Designing a minibinder against a DUF4031 domain-containing protein

A tryptophan, followed on its strand by proline, glycine and proline, marks the binding site on this DUF4031 domain-containing protein from Actinomycetota. Histidines and several arginines share the surface.

Target sequence: MSVLIDTPVWPGPRGWLFAHLVSDSSYAELHDFARELGVPGRAFDRDHYDIPEHLHARALALGAEHVSGRELVTRLRASGLRRPKFGPAAPAPSGEGSAVP

Starting binder, a helical chain of 83 residues: DLSEEEQRRLVKKHPEEFRIFRKKMEELKKKFREEAERLKEKGKEEELEELIAQFDFFMDSAFRLFLFGLAYYAEIPPDEDFQ

Structure prediction before any mutation:
Amino acid sequence: MSVLIDTPVWPGPRGWLFAHLVSDSSYAELHDFARELGVPGRAFDRDHYDIPEHLHARALALGAEHVSGRELVTRLRASGLRRPKFGPAAPAPSGEGSAVP
Amino acid sequence: DLSEEEQRRLVKKHPEEFRIFRKKMEELKKKFREEAERLKEKGKEEELEELIAQFDFFMDSAFRLFLFGLAYYAEIPPDEDFQ
């Protein structure tokens, strides 16, 4: 239903500030939005895109909902799309399947 | 994404950027710790859990964000739409 973006306060290189872009509905929605925003697919990091501050206004104009970083993470977790890098549990496979190399 | 070899190349090529990154990361960690203590002292358990989740999300993404920013913006010419 919504693509969410927080305030660009997260430090990146060259003194640039970044925001996070997520979906509370699906990765497909998020990828479609990022494509329209002009952000390359390789910017995707498991559950979000990192958006430099100079694209923030365009993201809002395309319909992203501005929320606090705390609310962004709360809604991302509630949607089931959060993918922790060092989390205690991996998603369950369908009973057979993928081996992690 | 970037292989470990490419990551090491970027770190070696941009030593001052990584020095600044580490300093900013320590400043952010300090701010998170101070806010967490404040919430604990006030008994705001739900807000504390949310802050911890936010911090975990940020720490998961911070180094990759920095590397992507270097690789992406150092190699892509400025675009009129970015200015």

All structures and outcomes here are predicted by a model, and none comes from an experiment. Each candidate is made from, and compared with, the parent sequence, meaning the best design so far. Replacements are always in the binder.

Problem. Binder F57, on helix 3, nestles among target H20, H48, L72, V73, L76 and R82. Will the target be bound less tightly after F57L?

Solution. Yes, less tightly, the model predicts. Leucine no longer reaches target L72 or L76, so it probably underfills the pocket. F57 stays.

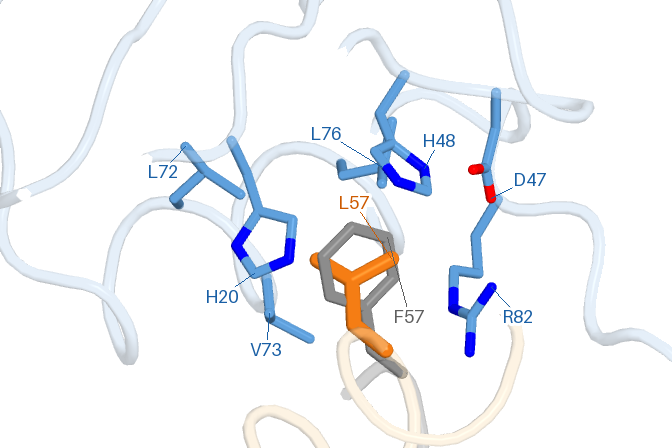
F57L among target H20, H48, L72, V73, L76 and R82, with the old side chain gray, the new one orange and target residues blue. Dashes in these pictures mark polar contacts in a single prediction; the text follows the consensus of the predictions, so the two can differ.

Problem. Binder L65, on helix 3, rests against target F18 and D50. If L65H goes in, is the complex more or less stable?

Solution. Less stable, as modelled. Histidine keeps those neighbours, touches target W10 and hydrogen-bonds to the P11 backbone, but the binder shifts position. Fitting the ring may disturb packing elsewhere, and the candidate is dropped.

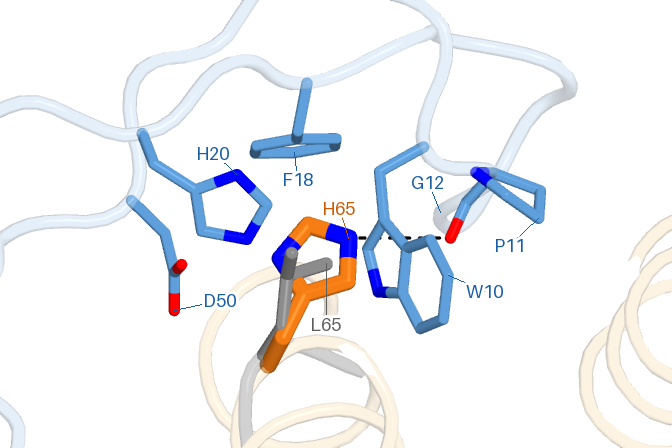
L65H with target W10, P11, F18 and D50.

Problem. On helix 3, binder Q54 touches target G69 and R70, while L65 meets target F18 and D50. If we introduce Q54E and L65N, should we expect the binder to improve?

Solution. Yes, improvement is expected. E54 forms a salt bridge with target R70, hydrogen-bonds to its backbone and reaches W10 and V73. Binder N65 keeps leucine's neighbours. Charge pairing plausibly helps, as might a small polar group beside target D50, but this candidate cannot separate them. Both enter the parent sequence.

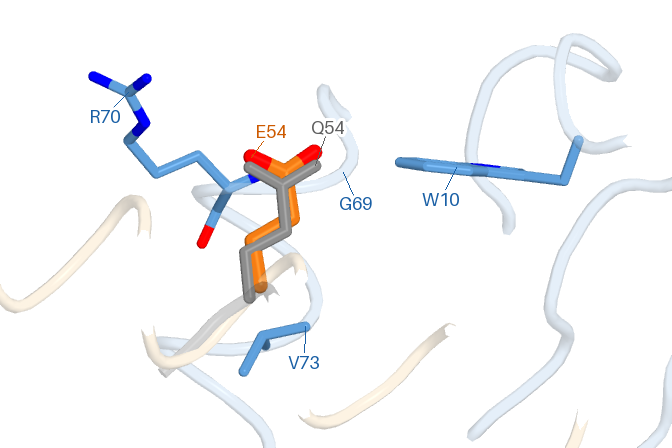
Q54E with target W10, G69, R70 and V73.

Problem. Binder A53, on helix 3, lies against target R77. Statement: A53D would impair recognition of the target. True?

Solution. Not true; predicted recognition stays steady. Aspartate pairs with target R77, while binder E54 loses target V73. The salt bridge may only repay the cost of stripping water from the charges. A53 remains.

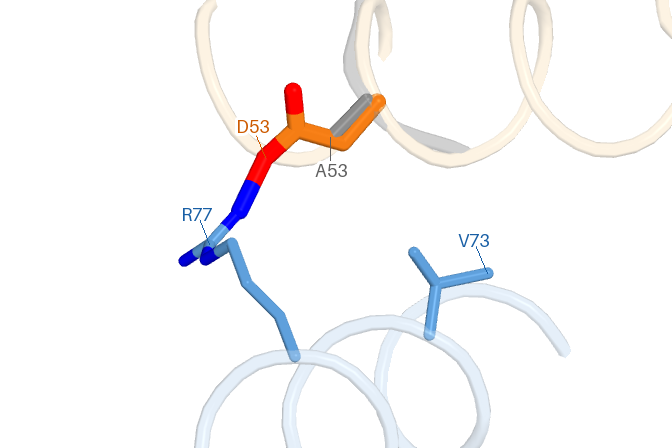
A53D beside target V73 and R77.

Problem. Binder K42, on helix 2, has no lasting target contact, whereas E54 engages target W10, G69, R70 and V73. Is binding lower or higher after K42H and E54Q?

Solution. Lower, by prediction. H42 also stays clear of the target, while Q54 gives up target W10 and both the salt bridge and backbone bond to R70. Those losses are the likelier cause, though K42H may contribute. Neither is kept.

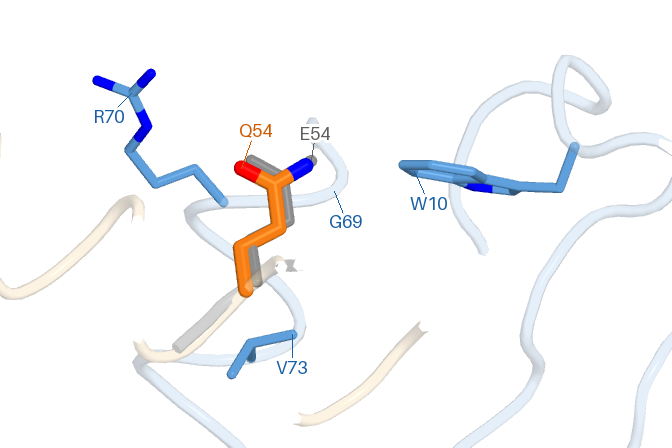
E54Q with target W10, G69, R70 and V73.

Problem. Binder D56, on helix 3, only grazes target R82. Briefly, what does D56N do to binding?

Solution. No real effect is predicted. Asparagine is just as marginal a neighbour, suggesting that this charge contributes little. The parent sequence keeps D56.

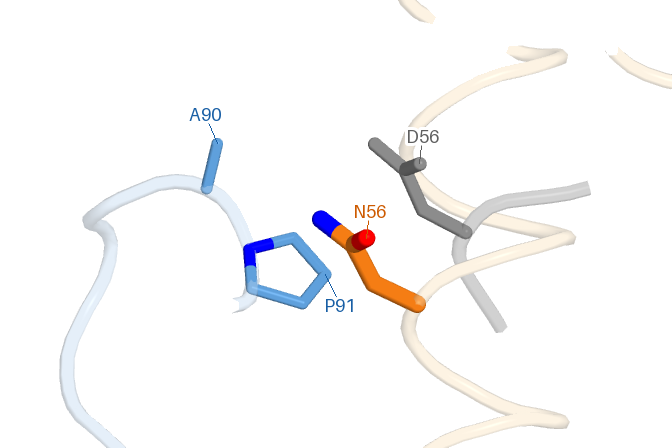
D56N with target A90 and P91.

Problem. Binder E54 bonds to both the side chain and backbone of target R70. Will the target be bound less tightly after E54W?

Solution. Yes, a looser hold is predicted. Tryptophan touches target G69 and R70 but makes neither bond and misses W10 and V73. Bulk apparently cannot substitute for the carboxylate, so E54 stays.

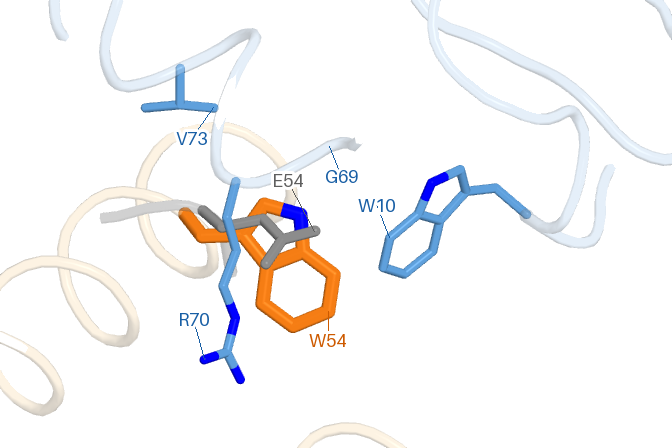
E54W with target W10, G69, R70 and V73.

Problem. Binder E49, on helix 3, forms a salt bridge with target R77. With E49Y, is the complex more or less stable?

Solution. About equally stable in the model. Tyrosine lies against target R77 and hydrogen-bonds to it, perhaps trading one interaction for another of similar worth. The parent sequence is unchanged.

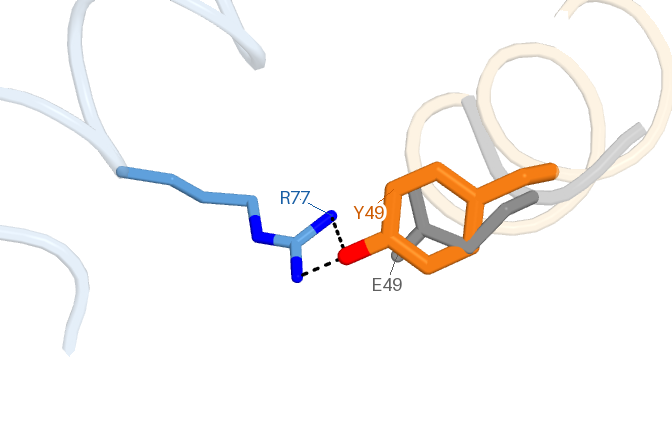
E49Y beside target R77.

Problem. On helix 3, binder E50 touches target R70, while D60 pairs with target R82 and hydrogen-bonds to the K85 backbone. Should we expect E50L and D60E to improve the binder?

Solution. No, expect a decline. L50 still touches target R70, and E60 keeps aspartate's bonds while adding contact with target P84 and a salt bridge to R46. Binder E17 loses its bridge to target R14, but that also happens with the harmless E49Y. The contacts leave the decline unexplained, and both replacements are dropped.

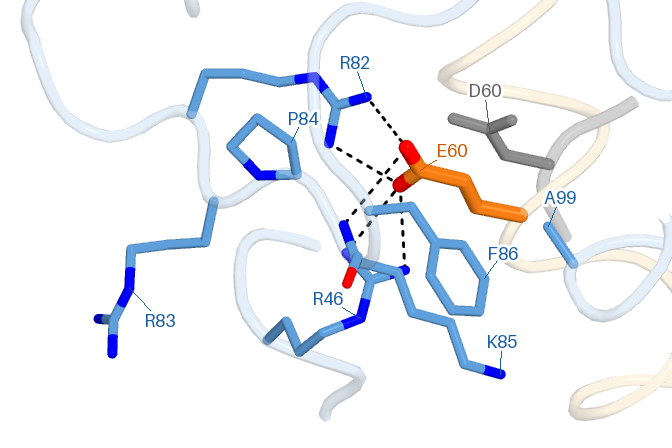
D60E with target R46, R82, P84 and K85.

Problem. Binder Y73, late in helix 3, leans on target P13 and W16. Statement: Y73L would impair recognition. True?

Solution. True, impaired recognition is predicted. Leucine keeps target W16 but exchanges P13 for R14. A flat ring probably suits this proline and tryptophan surface better than a branched chain. Y73 stays.

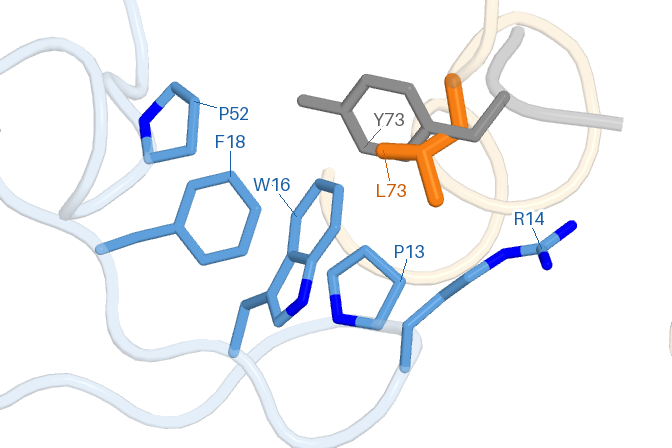
Y73L with target P13, R14, W16, F18 and P52.

Problem. Binder D60 links target R82 and the K85 backbone, both in a loop. Is binding lower or higher after D60Y?

Solution. Far lower, the model predicts. Tyrosine touches target K85 but makes neither bond, and binder R64 loses its hydrogen bonds to the target backbone at A43 and F44. Although binder D56 now pairs with target R82, the large neutral ring seems to disrupt a wider polar network. D60 remains.

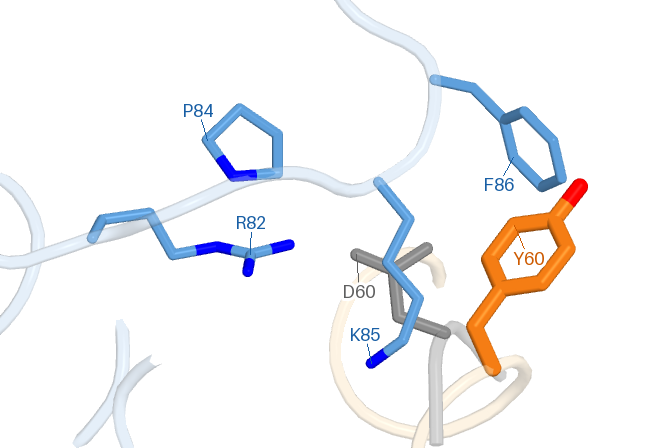
D60Y with target R82, P84, K85 and F86.

Problem. Binder E17, on helix 2, pairs with target R14, and F58, on helix 3, contacts target W10, P11 and H20. Briefly, what do E17M and F58I do to binding?

Solution. They are predicted to impair it. Methionine touches target R14 without a salt bridge, and isoleucine retains only target W10. Lost aromatic packing is a plausible cause, though the two effects are not isolated. Neither is carried forward.

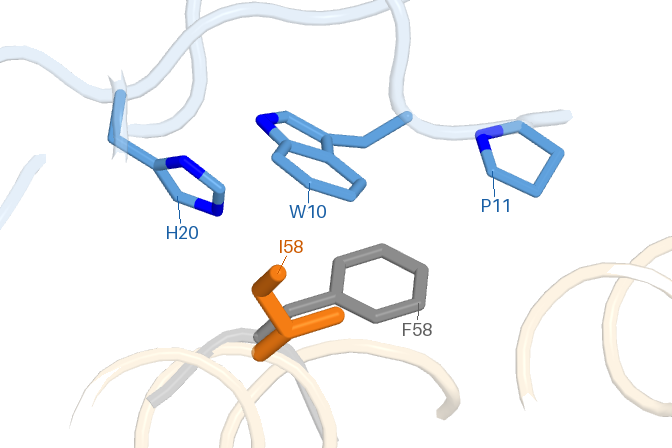
F58I with target W10, P11 and H20.

Problem. Binder M25, on helix 2, makes no consistent contact with the target. Will the target be bound less tightly after M25I?

Solution. No, more tightly, according to the prediction. Isoleucine makes no consistent contact either, so the interface offers no explanation; it may alter packing within the binder. I25 joins the parent sequence.

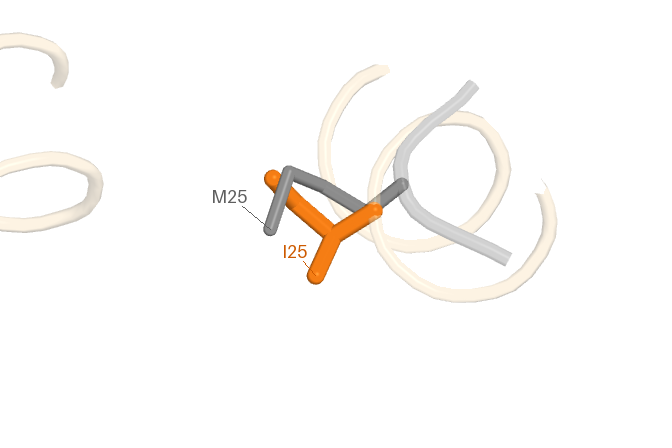
M25I, with no target residue near enough to be drawn.

Problem. Binder P77, in the loop after helix 3, has no regular partner on the target. If P77Y goes in, is the complex more or less stable?

Solution. More stable, as computed. Tyrosine reaches target W16 and H54, while binder Y73 trades target W16 for P52. The new ring probably extends the interface over an aromatic patch. Y77 is carried forward.

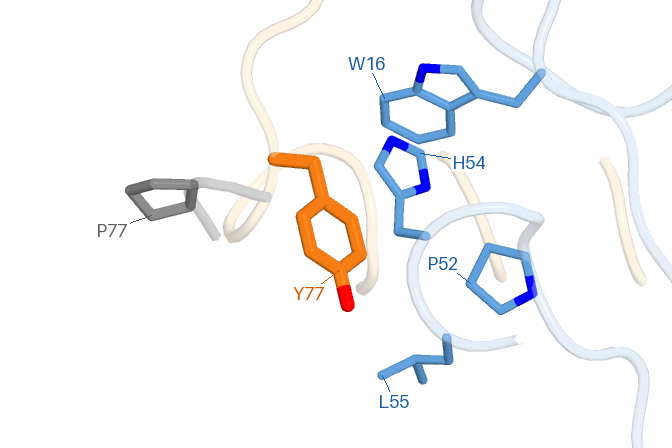
P77Y with target W16, P52, H54 and L55.

Problem. Binder F21, on helix 2, covers target G12, and L70, on helix 3, meets target P13. If we introduce F21Y and L70H, should we expect improvement?

Solution. No, expect a steep decline. Y21 moves to target P11 and H70 stays on target P13, while binder F58 and E54 lose target P11 and W10, respectively. Both replacements add polarity beside a largely nonpolar stretch, which may be costly, but neither can be blamed alone. The parent sequence stands.

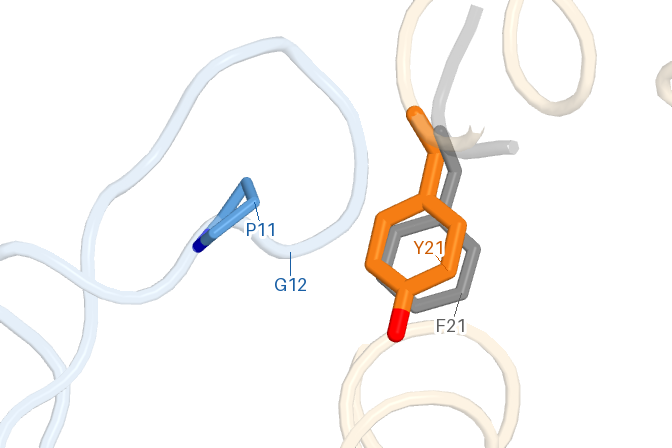
F21Y beside target P11 and G12.

Problem. On helix 3, binder E50 touches target R70, while I76 has no lasting target contact. Statement: E50K with I76L would impair recognition. True?

Solution. True, modelled recognition suffers. K50 still touches target R70 and L76 gains no partner, but binder Y77 loses target W16 and H54, and binder D79 loses its salt bridge to target R14. Repulsion between like charges or a displaced binder loop could outweigh the salt bridges gained elsewhere. Both replacements are discarded.

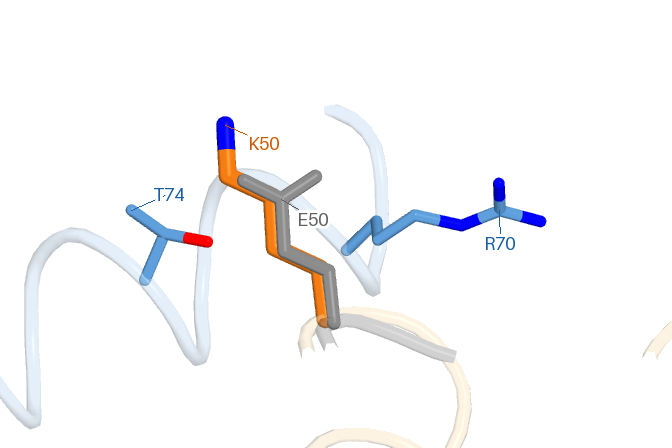
E50K beside target R70 and T74.

The best design overall carries M25I, Q54E, L65N and P77Y. It is predicted to be far better than the starting binder, and its interface is modelled with confidence.

Final sequence: DLSEEEQRRLVKKHPEEFRIFRKKIEELKKKFREEAERLKEKGKEEELEELIAEFDFFMDSAFRNFLFGLAYYAEIYPDEDFQ

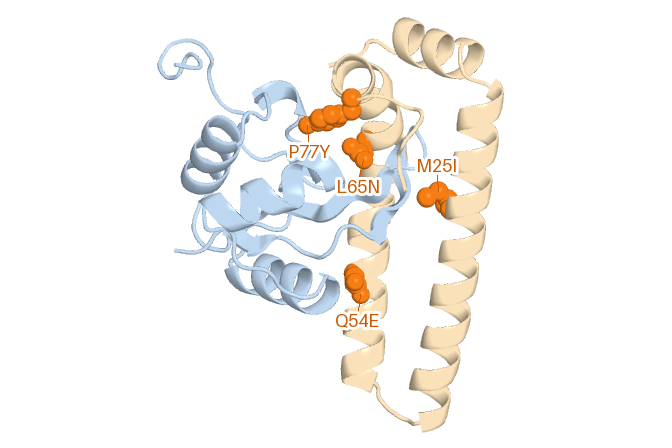
The final complex, with the target pale blue, the binder pale orange and side chains that differ from the start as orange spheres.

Against this target, the predictions favor an interface carried mainly by binder helix 3, with aromatic rings on the target's nonpolar patches. F57 fills the pocket lined by target H20, H48, L72 and L76, and Y73 and Y77 cover the region around target W16, P52 and H54. F58 on target W10 and P11 fits the pattern, though it is replaced only as part of a pair. They also favor well-placed acids: glutamate at 54 for target R70, and aspartate at 60 for target R82 and the K85 backbone. Isoleucine is preferred to methionine at 25, and asparagine at 65 does well alongside E54.

The predictions argue against leucine at binder positions 57 and 73, bulky rings at 54 and 60, and histidine at 65. Paired replacements suggest, less firmly, keeping 21 and 70 nonpolar and 50 acidic. The charge changes tried at 49, 53 and 56 make little predicted difference, so an extra salt bridge is not in itself a reason to expect tighter binding.